Substitutions in a nanobody designed against a Bacillota protein from pilus gene clusters

The target is a Bacillota protein encoded in hypervariable junctions of pilus gene clusters.

Target sequence: MSNLLEYKGYFGTVEFSANDKVLFGKVIGLNSLISFEGESIESLQKDFEAAVDDYLDLCAEKDLEPEKVYRGSFNVRVTPELHKNLVLYSASHSQTLNATVEEAIKHYILHNL

Starting nanobody sequence: EVQLVESGGGVVQPGGSLRLSCAASGFDFSYAIMYWYRQAAGIERELIASINRGGSTKYVDSVKGRFTISRDNSENTMYLQMNSLRAEDTGLYYCASKERIILGPEPAQTYWGQGTLVTVSS

This is the structural model for those sequences.
Amino acid sequence: MSNLLEYKGYFGTVEFSANDKVLFGKVIGLNSLISFEGESIESLQKDFEAAVDDYLDLCAEKDLEPEKVYRGSFNVRVTPELHKNLVLYSASHSQTLNATVEEAIKHYILHNL
Amino acid sequence: EVQLVESGGGVVQPGGSLRLSCAASGFDFSYAIMYWYRQAAGIERELIASINRGGSTKYVDSVKGRFTISRDNSENTMYLQMNSLRAEDTGLYYCASKERIILGPEPAQTYWGQGTLVTVSS
Repeated sequence: MSNLLEYKGYFGTVEFSANDKVLFGKVIGLNSLISFEGESIESLQKDFEAAVDDYLDLCAEKDLEPEKVYRGSFNVRVTPELHKNLVLYSASHSQTLNATVEEAIKHYILHNL
Repeated sequence: EVQLVESGGGVVQPGGSLRLSCAASGFDFSYAIMYWYRQAAGIERELIASINRGGSTKYVDSVKGRFTISRDNSENTMYLQMNSLRAEDTGLYYCASKERIILGPEPAQTYWGQGTLVTVSS
């Protein structure tokens, strides 16, 4: 998480456009687009916070619940070989594919904190 | 339907002034970043000014101090005040918009106007 901005539980990327000489980014982990930009780190942070606040205001105006970054569901693409091995492991241990993936992710994260 | 309609272009002498307008409809103008671009003959369209929701502005060096971008969110209209016009400012001026917040999985889009011609000549 070393390259992400955080505000009110939302996380934003930081990228640089050499052509426009501007820092820019977007909130990750949502279906919605929330983008922001700035000419300095300070202005980028302020624009990020403003963009998140605008998103929350827009949701309230439309009587919609804001999306949460951590819903427990996400899409990944893995190699066909890894996919096969996950399916075989799950079957041999009488557990769902989801359970196998969750266990693997827990082990990776717990051992790499 | 998203529409951006520029107006205010015309013929003006060097040193003169023009004020361009961009009337917007079909999207939430108050949550969009608005832009002015210009295109001289034989050259790629260039960004010259931008203004975000909060009124923060950016300009390219060639127009800084001479052009002022502004917006009126209650009228869904963006403006470009062009002063001290030079022959090299001649071109087709486009407004553009980019929504910075799009609810749901819709892809981001940039919307363009058709342009208004500015001619600076003696």

All structures and effects on binding are computed predictions, presumably reasonable but not measured.

The first variant carries I101V in the binder's CDR3, where isoleucine rests against the target's helical residues D54 and Y55. Computed against the starting design, it is about flat for binding, and I101 stays. Valine keeps Y55 but loses D54. New contacts elsewhere, including a hydrogen bond from binder Y35 to target E37, may offset that loss.

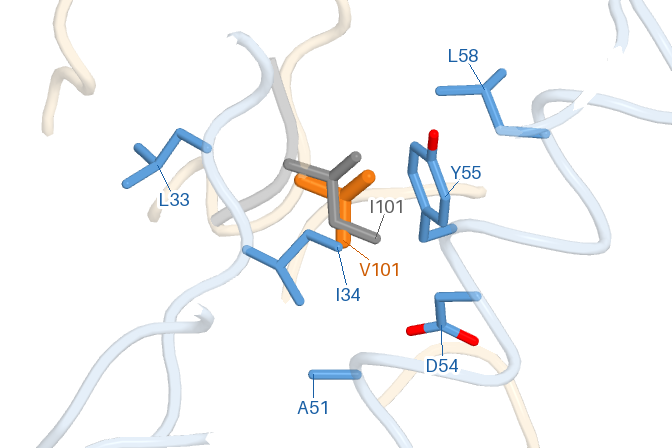
I101V near target A51, D54 and Y55, with the old side chain gray, the new one orange and target residues blue. Only one of the repeated predictions is pictured each time, with dashes for its possible hydrogen bonds; the text goes by what most predictions agree on, which may be fewer bonds.

G104Q replaces a CDR3 glycine whose backbone hydrogen-bonds to target S32. Relative to the running best, it makes the predicted interaction weaker. The glutamine cannot be placed reliably, so contacts offer no explanation, though the loop may need a backbone shape that glycine adopts more easily.

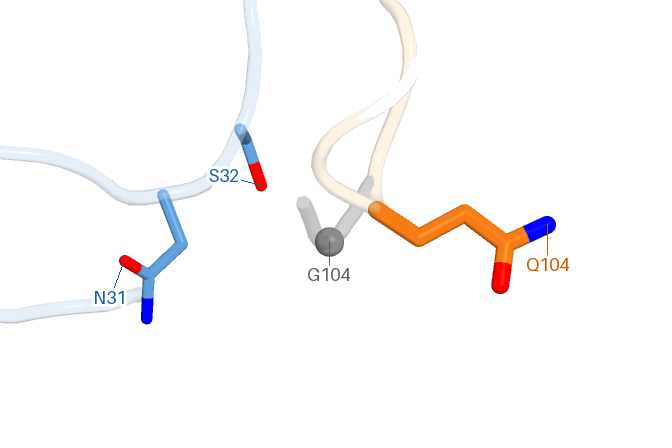
G104Q near target N31 and S32.

I102V shortens a CDR3 residue that lies against target L33 and shares a backbone hydrogen bond with it. With valine in place, the binder is predicted to outperform the running best, and I102V is carried forward. The contacts are unchanged and do not explain the gain. Possibly the smaller branched side chain fits more easily beside this target loop.

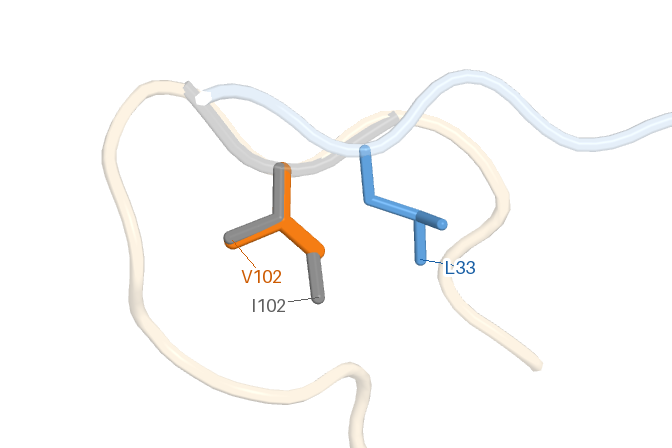
I102V beside target L33.

P105V replaces a CDR3 proline that only grazes target N31. Once it is made, the modelled interaction is undermined. Valine sits more fully against N31, but the proline ring's restraint on the loop may be worth more than that contact.

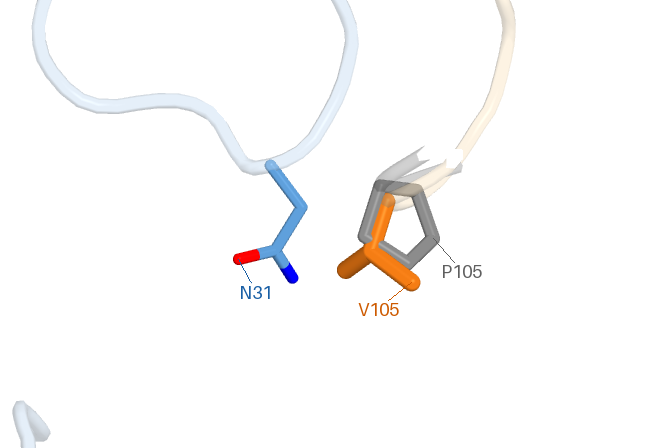
P105V beside target N31.

R100S removes a CDR3 arginine that forms salt bridges with target D47 and D54, touches A51 and S35, and hydrogen-bonds through its backbone to S35. The expected effect is that binding stays about the same, and R100 is retained. Serine preserves the backbone bonds, while binder R53 gains a salt bridge to target D47 and contact with A51, which may compensate for the missing arginine.

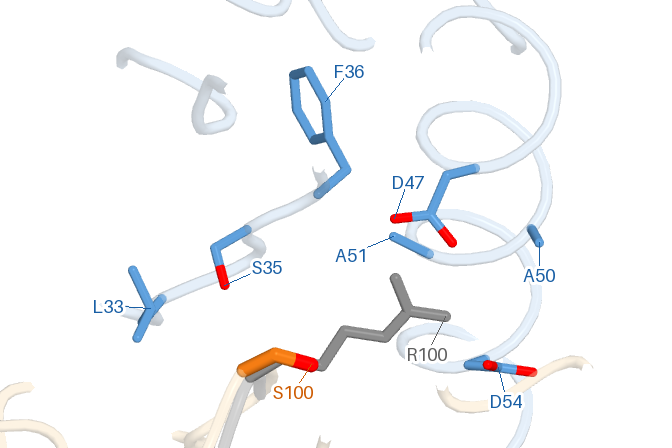
R100S near target S35, D47, A51 and D54.

L103F enlarges a CDR3 leucine nestled against target Y55, L58 and K62. The predicted verdict is worsened binding. Phenylalanine keeps these neighbours and also reaches target C59 and L64, so lost contact is not the cause. The rigid ring may fit this helical surface less comfortably than leucine.

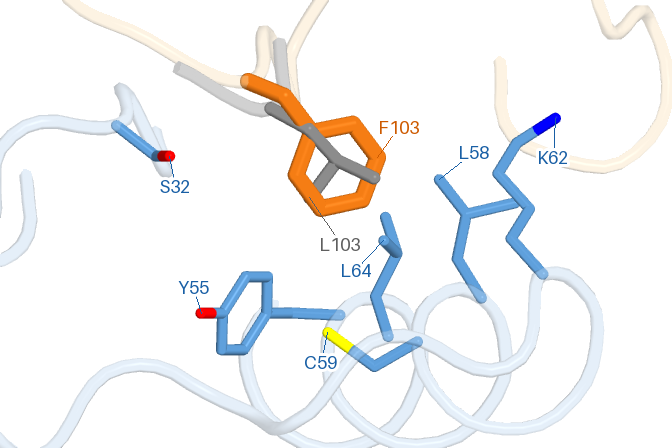
L103F among target Y55, L58, C59, K62 and L64.

I101F puts a ring where the CDR3 isoleucine meets target D54 and Y55. Computed against the running best, it is strongly negative for binding. No dependable placement emerges for the phenylalanine. Since valine is tolerated here, the site probably accepts a compact aliphatic group but lacks room for a ring.

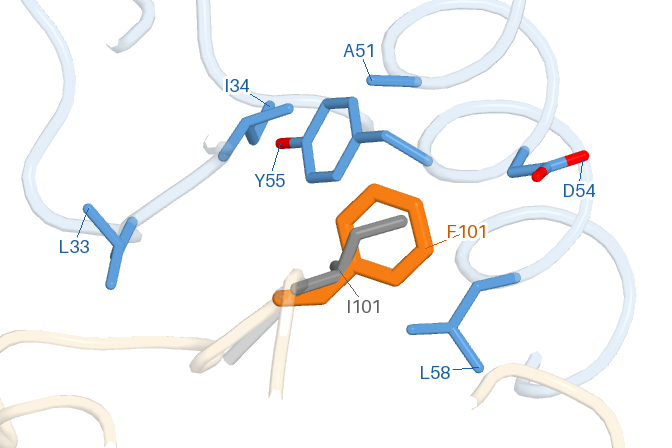
I101F near target A51, D54, Y55 and L58.

E106R reverses the charge of a CDR3 residue with no lasting contact to the target. Relative to the running best, it makes the predicted interaction stronger, and it is kept alongside I102V. Arginine finds no stable partner either, so direct contacts do not account for the gain. Longer-range electrostatics may, because the target's binding surface is rich in acidic residues.

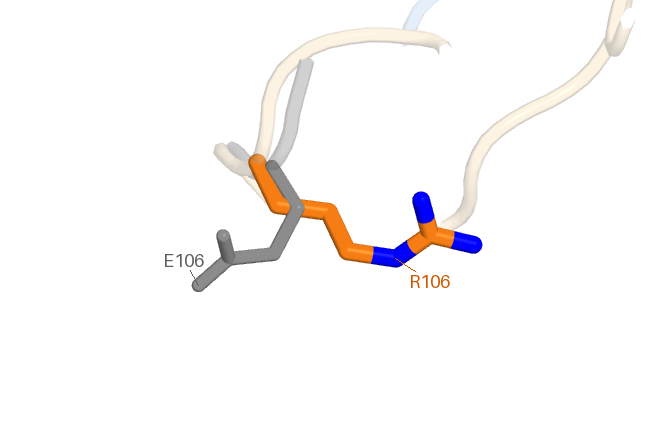
E106R, with no target residue close enough to be drawn.

E99R makes the same charge reversal at a CDR3 glutamate that just brushes target S35. With it in place, the binder is predicted to underperform the running best by a wide margin. The arginine makes no persistent contact with the target, which leaves so large a loss unexplained. Added positive charge does not appear to help at every position.

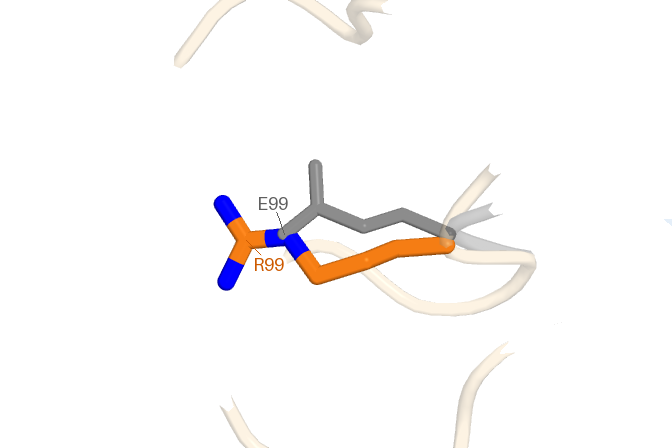
E99R, with no target residue near enough to appear.

E99Y exchanges that glutamate, at the edge of target S35, for a neutral aromatic residue. Once it is made, the modelled interaction is severely undermined. Tyrosine only skims target L33 and S35. Both replacements add bulk and remove the negative charge, so E99 may support the shape of the binder's own loop.

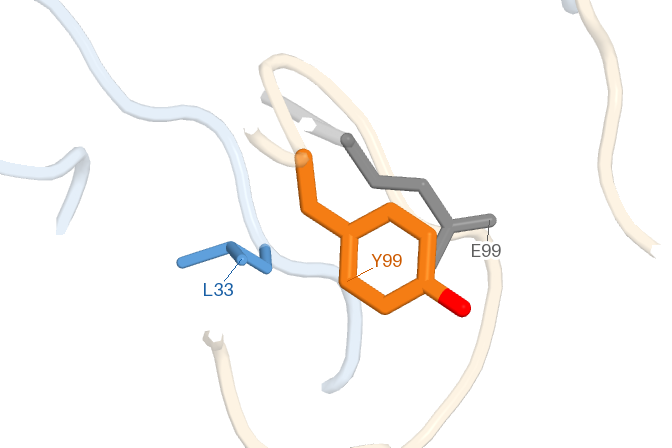
E99Y near target L33.

R100W places tryptophan where the CDR3 arginine bridges target D47 and D54 and pairs with the backbone of S35. The expected effect is weaker binding. Tryptophan keeps the backbone pairing and lies along target strand residues S35, F36 and E37, without the salt bridges. Binder R53 picks up target D47, as it does with serine. Here, however, the additional hydrogen bond to S35 disappears, binder D28 loses its salt bridge to target K62, and binder Y31 loses packing against D57 and E61. This wider disturbance may be what separates tryptophan from serine.

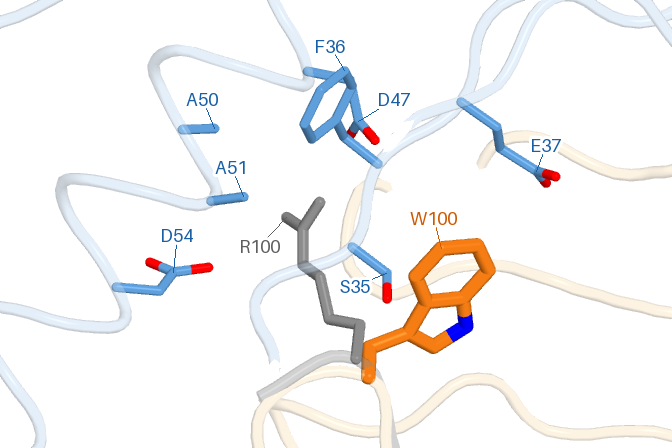
R100W near target S35, F36, E37, D47 and D54.

V102Y enlarges the CDR3 valine that touches target L33 and bonds to its backbone. The computed verdict is greatly worsened binding. Tyrosine preserves those contacts and binder A108 also reaches L33, but binder G104 loses its hydrogen bond to target S32. The ring plausibly displaces the neighbouring stretch of CDR3.

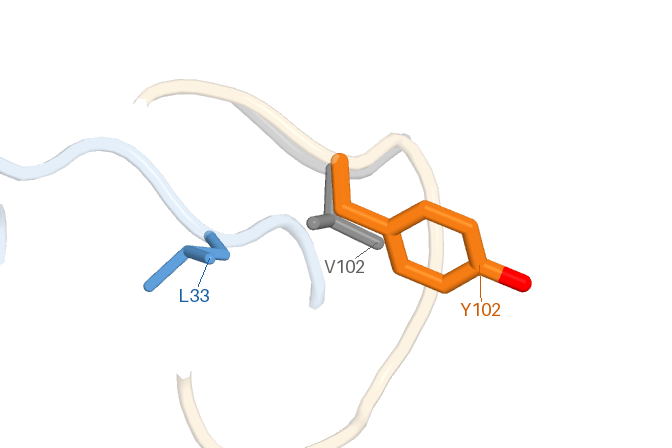
V102Y beside target L33.

N52K lengthens a CDR2 residue that scarcely reaches target D47. Computed against the running best, it is positive for binding, and the running best becomes N52K/I102V/E106R. Lysine forms a salt bridge with D47. Its reach and positive charge probably suit this helical aspartate better than a short, neutral asparagine does.

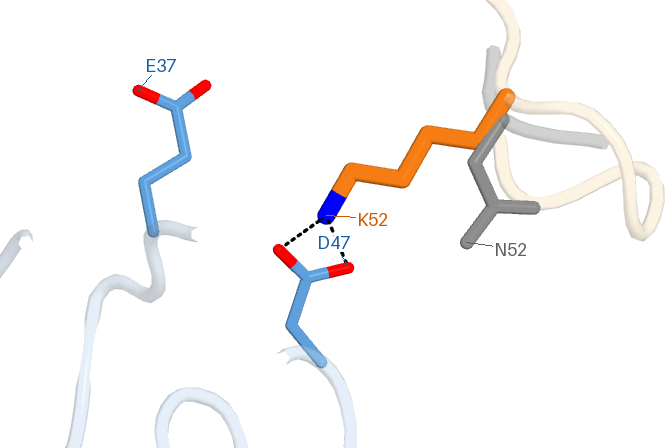
N52K near target E37 and D47.

Y31I replaces a CDR1 tyrosine that spans target D54, D57, L58 and E61 and hydrogen-bonds to E61. Relative to the running best, it makes the predicted interaction much weaker. Isoleucine retains only D54 and L58. Binder D28 also loses its salt bridge to target K62 and sits near the like-charged E61. The tyrosine's length and hydroxyl likely hold CDR1 in register along the helix.

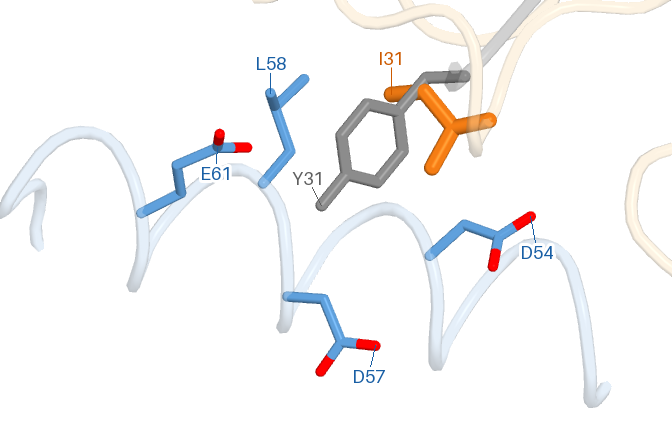
Y31I near target D54, D57, L58 and E61.

V102I restores the starting residue where the CDR3 valine contacts target L33. With isoleucine back, the binder is predicted to underperform the running best. The packing and backbone bond are again unchanged and give no reason, but the preference for valine holds with K52 and R106 present.

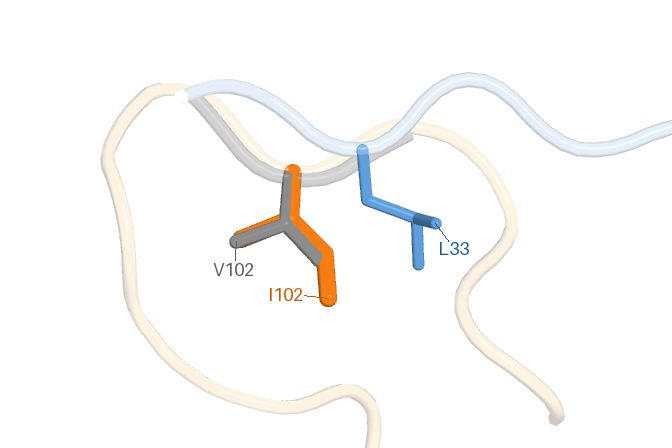
V102I beside target L33.

V102Y is next made in the binder that carries K52, again replacing the valine against target L33. Once it is made, the modelled interaction is sharply undermined. The L33 contacts survive and binder Y31 gains a hydrogen bond to the backbone of target L58, but the bond from binder G104 to target S32 is lost as before. This supports the inference that bulk here disturbs the loop.

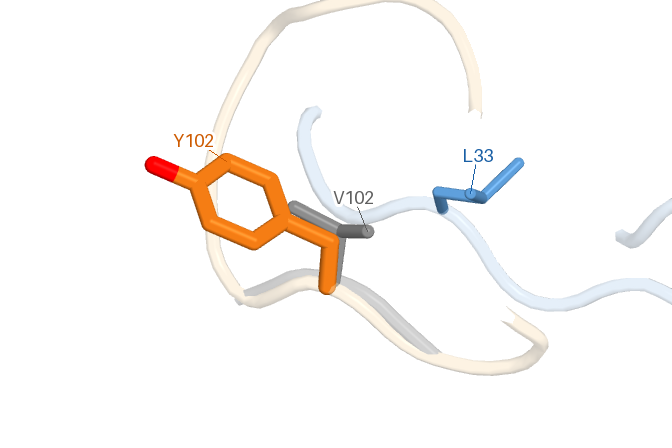
V102Y next to target L33.

T57A trims a CDR2 threonine that has no consistent contact with the target. Binding is expected to be neither clearly stronger nor weaker, and T57 stays. Alanine does not engage the target either, which probably explains the tolerance.

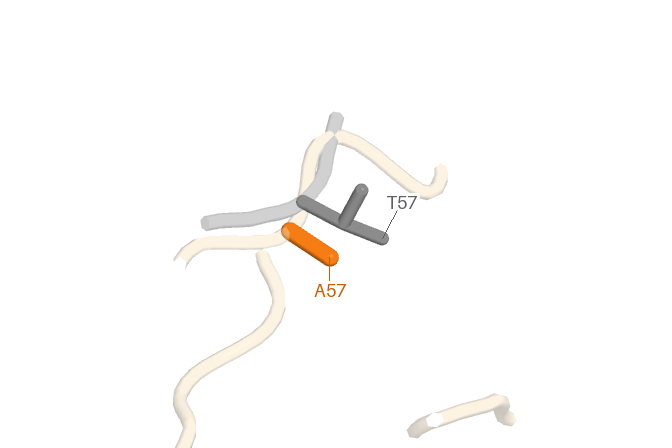
T57A, with no target residue close enough to be shown.

The best design overall is N52K/I102V/E106R, which is predicted to bind far better than the start and has a confidently modelled interface.

Final sequence: EVQLVESGGGVVQPGGSLRLSCAASGFDFSYAIMYWYRQAAGIERELIASIKRGGSTKYVDSVKGRFTISRDNSENTMYLQMNSLRAEDTGLYYCASKERIVLGPRPAQTYWGQGTLVTVSS

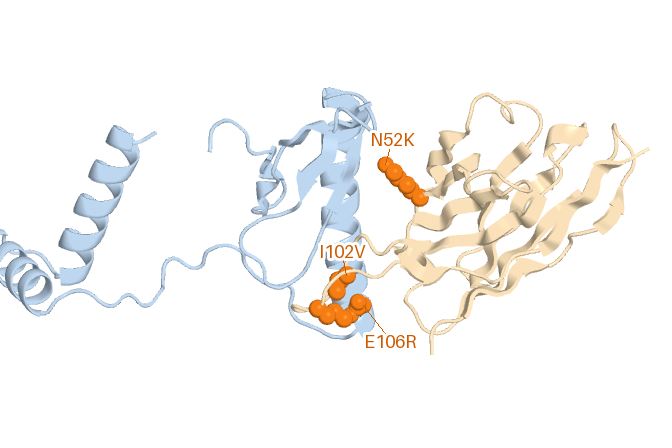
The final complex, with the target pale blue, the binder pale orange and the side chains of N52K/I102V/E106R as orange spheres.

The predictions favor a binder whose CDR3 backbone hydrogen-bonds to target S35, L33 and S32 through positions 100, 102 and 104. That loop does best with isoleucine or valine at 101, valine at 102, leucine at 103, glycine at 104 and proline at 105. In CDR1, tyrosine at 31 is preferred for covering the target helix from D54 to E61, with binder D28 pairing with target K62.

The acidic target surface favors well-placed positive charge: binder K52 at D47, R53 at D54 and K58 at E39, with R106 possibly helping from a distance. Binder R100 bridges target D47 and D54, although serine does about as well in the one background tested. The predictions argue against aromatic side chains at binder positions 100 to 103, even where they add contacts, against shortening Y31 to isoleucine, and against large replacements for E99, despite its slight contact with the target.